Researcher: The target is an NYN domain-containing protein from Synergistota, possibly just one domain of it, and the binder is a 91-residue minibinder.

Target sequence: MRKAAFFIDGFNLYHSLDTRKDFRKYKWLDLWRFSKLILLPNEELADVYYFTAYTDWNPDRKKRHQVYVLMNESVGCKVVLGKFLKKDRTSMVKCNKPCRSGREEFCKKKFTSHEEKMTDVNIAVNIVKAAAMQTYESIYLLSGDNDLRPALETAREISPSLRIRVVLPINAQAKTLMDFCKEHSFKYIRIKQKALSDARFSDPFTVGDTPYSKPAHWN

Starting binder: QSMTSAEKAKNRKLYDEVIQAALDYHNADMAGESDGKVARLKRKFMEDLAKLLLEMAKQIQIDALADHLKADIAFALYNGGTKTPFEDALN

Where does the binder sit?

Modeller: Its second and third helices lie against a helical face of the target, where V121, V125, V128, P150 and I158 offer nonpolar surface between acidic D120 and D147 and basic K129. Its first helix reaches the loop around target K117. All structures and outcomes here are computed predictions, and none comes from an assay.

Researcher: The starting design is the current lead. What happens when the first trial gives it D29N, R43Q and L53I?

Modeller: Predicted binding is greatly reduced. Binder D29, in the first helix, trades its salt bridge to target K117 and its contacts with F111 and T112 for a hydrogen bond to R89. In the second helix, Q43 lacks the charge that paired with target D147, and I53 no longer reaches A124. The binder also shifts, so blame can't be assigned to one mutation.

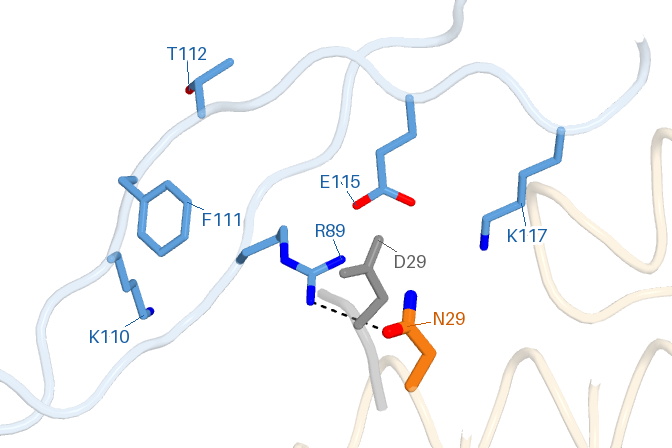
D29N near target R89, F111, T112 and K117, with the old side chain gray, the new one orange and target residues blue. Throughout, dashed lines are the polar contacts of just the one model drawn; the discussion ignores those that don't recur across predictions.

Researcher: And L49V, K58R and L77V together?

Modeller: Again, predicted binding is sharply reduced. Binder R58 gains a salt bridge to target E157, but V49 loses target V121, and V77, in the third helix, gives up K117 and M118 while still touching H114. The pose moves. Shortening the leucines plausibly costs more packing than the new charge pair repays.

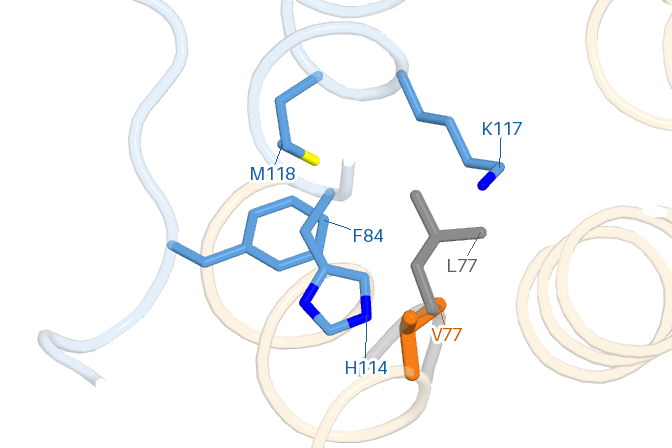
L77V with target F84, H114, K117 and M118.

Researcher: What does H26R do by itself?

Modeller: It improves predicted binding and becomes the current lead. Binder H26 donated or accepted a hydrogen bond with target K117, whereas R26 has no lasting target contact. The binder resettles: its Y25 now hydrogen-bonds to K117 and its D29 pairs with target K87, though D29 also nears acidic E115 and binder A74 leaves target F84. Any benefit seems to come indirectly, through that rearrangement.

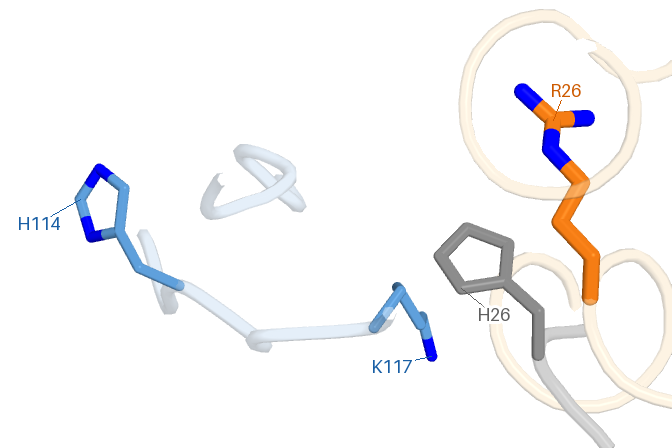
H26R with target H114 and K117.

Researcher: With R26 in place, how about R43D, D63N and L77P?

Modeller: Predicted binding is heavily reduced, and the model can't place the binder reliably, so only the old contacts offer clues. Binder D63 formed a salt bridge with target K129, which neutral asparagine can't. Proline at 77 could distort the helix where leucine met target K117, and D43 might repel target D147.

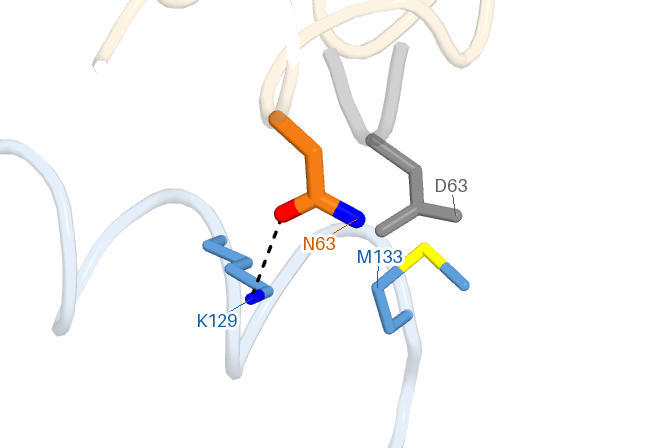
D63N with target K129 and M133.

Researcher: What about A57L alone?

Modeller: That brings a large reduction in predicted binding. Binder A57, in the second helix, rests against target I158. Leucine keeps that contact and adds target A132, while binder Y25 loses its hydrogen bond to K117. I infer that the space suits a small side chain, though the contacts don't establish a clash.

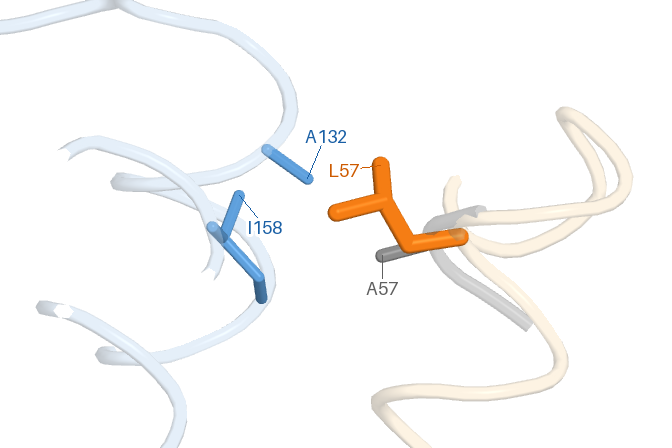
A57L with target A132 and I158.

Researcher: The next trial combines D35P, A74S and P85S.

Modeller: Predicted binding is improved, and all three carry forward in the current lead. Binder positions 35 and 85 stay clear of the target, and S74 lies against target M118 as alanine did. Binder Y78 gains a hydrogen bond to the backbone of target K117. The mutations may subtly adjust the helices, but none can be credited individually.

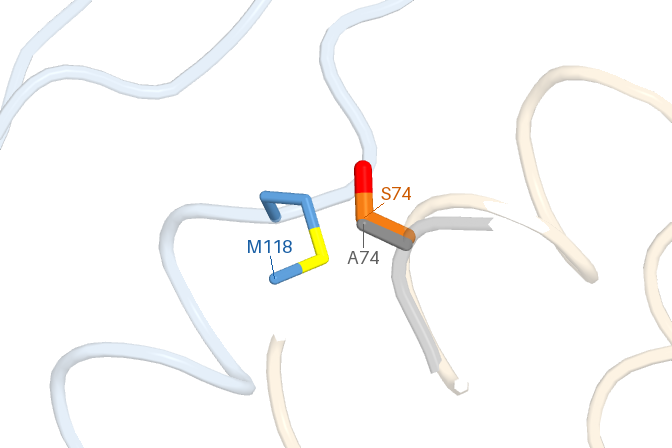
A74S with target M118.

Researcher: How does that design take Y25H, I73M and L77E?

Modeller: Predicted binding is strongly reduced, with no trustworthy arrangement of the complex. In the current lead, binder Y25 hydrogen-bonds to target K117, I73 covers V121 and L77 leans on K117. Glutamate might seem a natural partner for lysine, but it sacrifices leucine's nonpolar surface. That is only one possible cause.

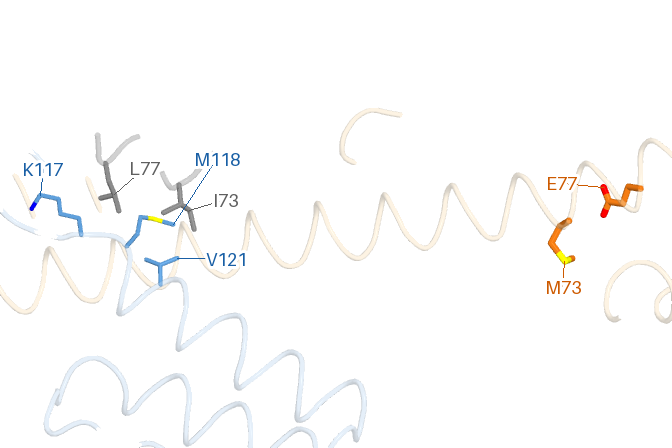
L77E and I73M, laid onto the earlier design's pose, with target K117, M118 and V121.

Researcher: And G36A, I60K and K70L?

Modeller: This set improves predicted binding and makes the new current lead. Binder A36 and the loop residue K60 have no persistent target contacts. At 70, leucine replaces a charged side chain against target V125, a sensible match for valine. Binder L49 also picks up V125, and M46 picks up D147, although hydrogen bonds from binder Y25 and Y78 to K117 disappear, along with D63's packing against K129. Better nonpolar packing is plausible, but alanine at 36 could also steady its helix.

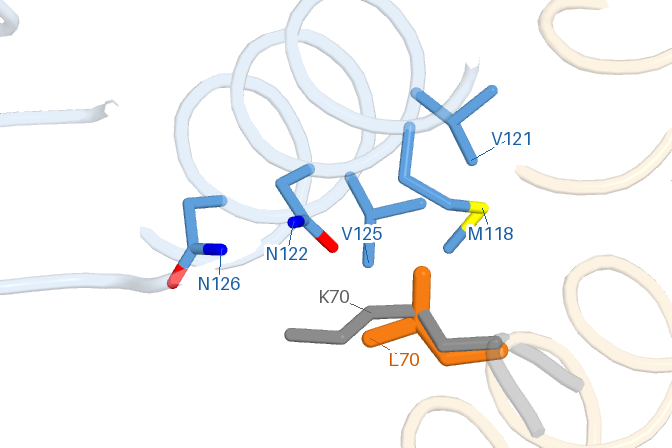
K70L with target M118, V121, N122, V125 and N126.

Researcher: What follows from R43L?

Modeller: Predicted binding is essentially unchanged, so the current lead stays. Binder R43 by now only grazes target D147. Leucine settles against target P150 instead, as does binder E47, without evident benefit. The arginine appears dispensable in this pose.

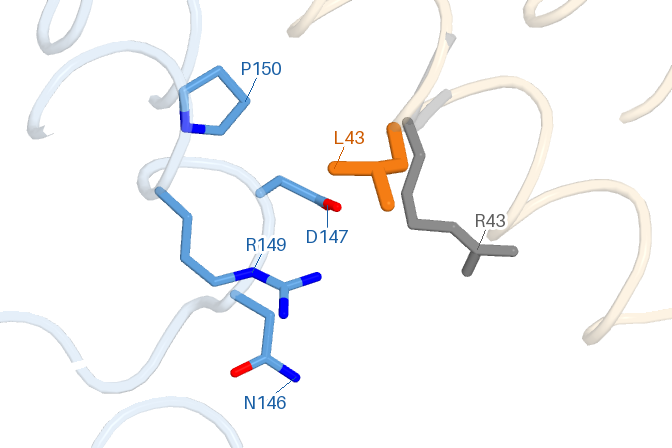
R43L with target N146, D147, R149 and P150.

Researcher: And E7D?

Modeller: There is no appreciable change in predicted binding, and it isn't kept. Binder position 7, in the first helix, is away from the target with either residue, and the mutation preserves its charge.

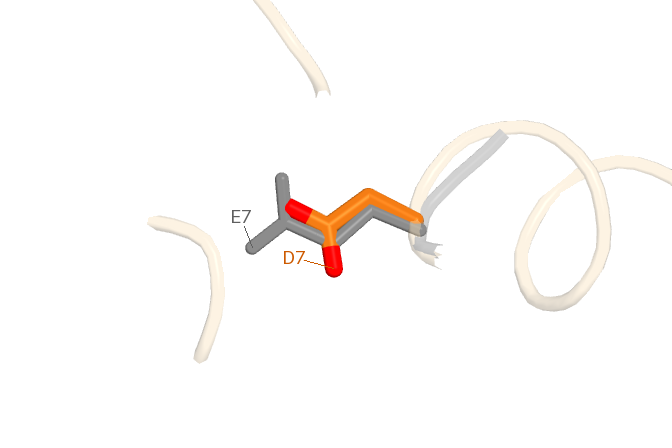
E7D, with no target residue near enough to be drawn.

Researcher: Suppose the current lead gets L49A, L53M and S74P.

Modeller: Predicted binding is greatly reduced. Binder L49 covered target V121 and V125, and alanine reaches neither. M53 keeps V125 and V128 and adds A124. P74 still touches target M118 but may strain the third helix, where binder I62 loses K129 and Y78 loses contacts with K117 and M118. Both trials that shorten L49 fare badly, though neither isolates it.

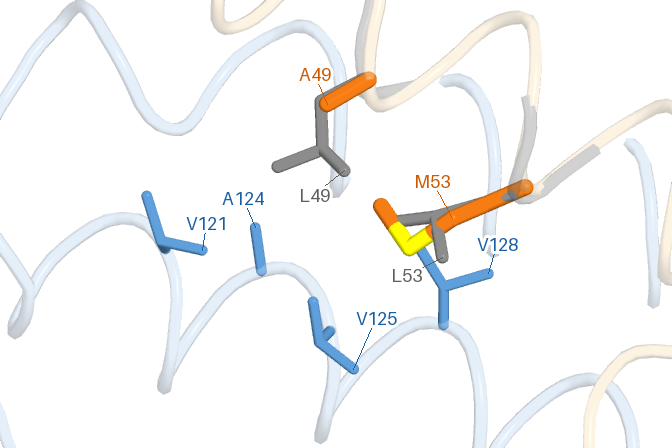
L53M and L49A with target V121, A124, V125 and V128.

Researcher: What about Y25K, E47L and A50T?

Modeller: The reduction in predicted binding is large, and the binder's placement becomes uncertain. Binder Y25 and E47 only brushed the target, but A50 sat against target P150, where branched threonine may not fit. K25 could also repel target K117. Both explanations are conjecture.

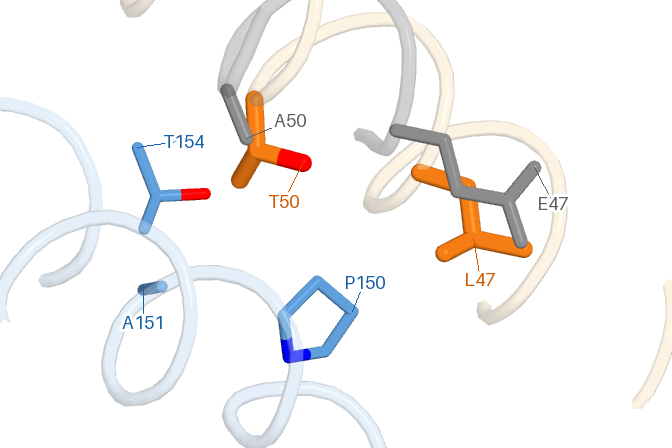
A50T and E47L with target P150, A151 and T154.

Researcher: How do K42R, E47M and Y78W compare?

Modeller: Predicted binding holds about level, and the current lead stands. Binder R42 keeps lysine's salt bridges to target D120 and D147 and adds D145, while M47 only skims P150. W78 retains packing against target K83, L85 and M118, exchanging tyrosine's hydrogen bonds for one to the K117 backbone. Preserving the positive charge and the aromatic ring probably explains the tolerance.

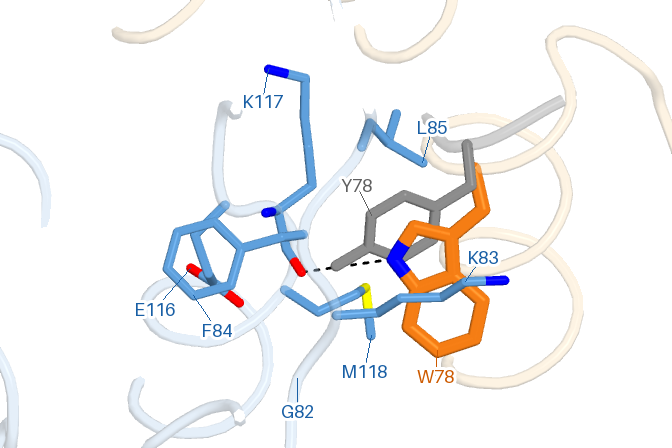
Y78W with target K83, L85, E116, K117 and M118.

Researcher: And S5P, D16R and N79H?

Modeller: They leave predicted binding much the same and aren't adopted. Binder positions 5 and 16 remain off the interface, and H79 makes only glancing contact with target K83.

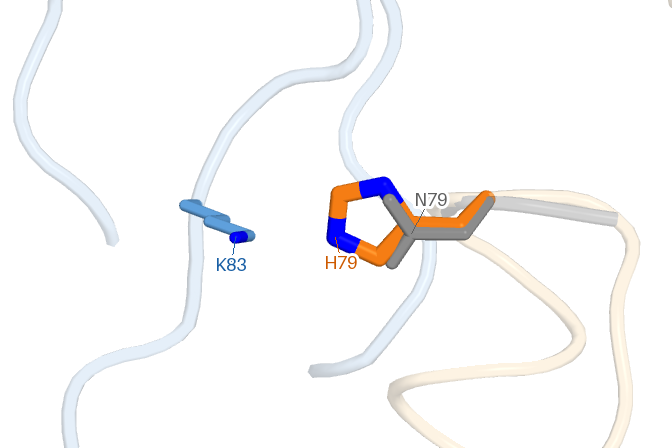
N79H with target K83.

Researcher: What does a trial of K58M, D63I and L70M give?

Modeller: Predicted binding is roughly unchanged, so these aren't kept either. Binder I63 loses the salt bridge to target K129 but still touches M133. Meanwhile M58 meets target I158, M70 spreads across V121, N122 and V125, and binder A66 reaches K129. Extra packing may offset the lost charge pair, or that pair may contribute little.

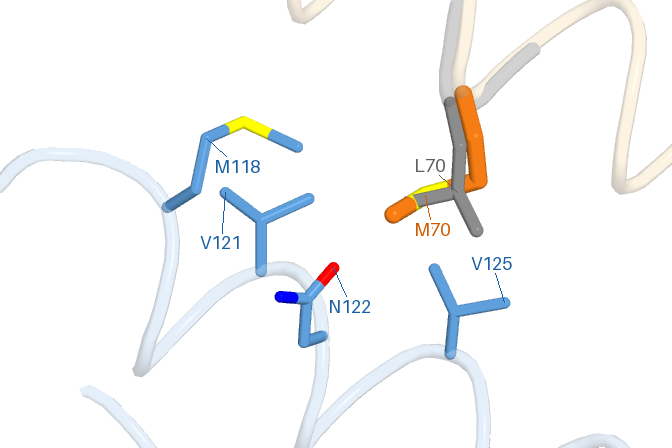
L70M with target M118, V121, N122 and V125.

Researcher: What about L53P alone?

Modeller: It reduces predicted binding. Binder L53 lay against target V125 and V128, and proline holds neither. Nearby, binder L54 loses target E157 and A57 loses I158, consistent with proline disturbing the second helix. New contacts elsewhere, including binder A50's backbone hydrogen bond to target T154, don't compensate.

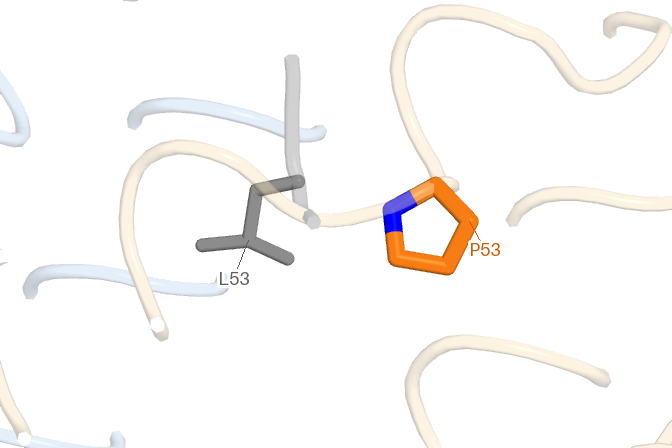
L53P, with the old binder laid onto the new pose and no target residue near enough to be drawn.

Researcher: And Y25V, E47A and L70F?

Modeller: Predicted binding is substantially reduced. Binder V25 has only faint target contact, and A47 has none that lasts. F70 touches target V125 and K129, but binder L49 comes off V121 and V125, and K42 loses its packing against D147. The rigid ring may wedge the surfaces apart, though losing binder Y25 could matter too.

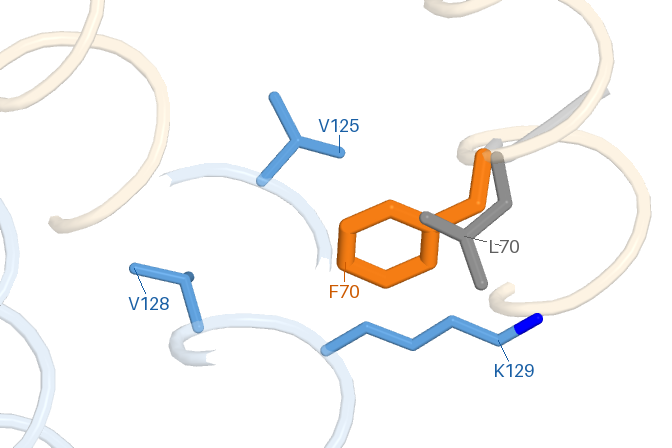
L70F, with the old binder laid onto the new pose, beside target V125, V128 and K129.

Researcher: Which design comes out best overall?

Modeller: The one carrying H26R, D35P, G36A, I60K, K70L, A74S and P85S. Its predicted binding is greatly improved over the start, and its interface is modelled with confidence.

Final binder: QSMTSAEKAKNRKLYDEVIQAALDYRNADMAGESPAKVARLKRKFMEDLAKLLLEMAKQKQIDALADHLLADISFALYNGGTKTSFEDALN

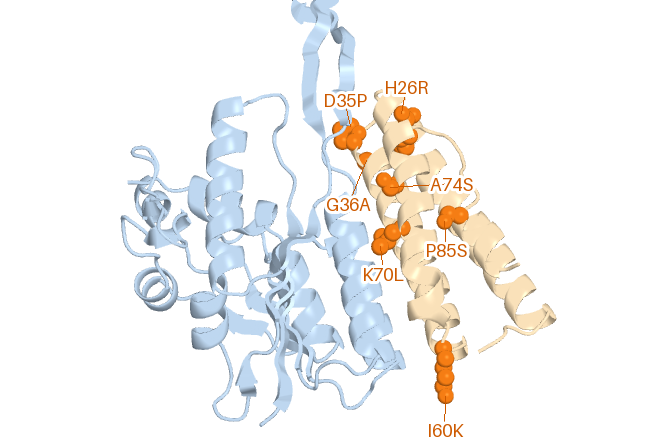
The whole final complex, with the target pale blue, the binder pale orange and side chains that differ from the start as orange spheres.

Researcher: So what does this target want from a binder?

Modeller: The predictions favor a nonpolar core. Binder F45, L49, L53, I62, L70 and I73 cover target V121, V125 and V128, while L54 reaches I158. Position 70 accommodates leucine or, in one combination, methionine. Small residues appear to suit binder 57 against target I158, and less certainly 50 against P150 and 74 against M118.

Around that core, the favored designs have a positive residue at binder 42 for target D120 and D147, aspartate at 29 for K87 and K117, leucine at 77 against K117, and an aromatic at 78 for K83, L85 and M118. Arginine is preferred to histidine at 26, apparently indirectly, while the salt bridge from binder 63 seems replaceable.

The predictions argue against leucine at 57 and proline at 53. With less certainty, because those mutations come in groups, they also discourage shortening L49, replacing Y25 or L77, phenylalanine at 70, and proline at 74 or 77.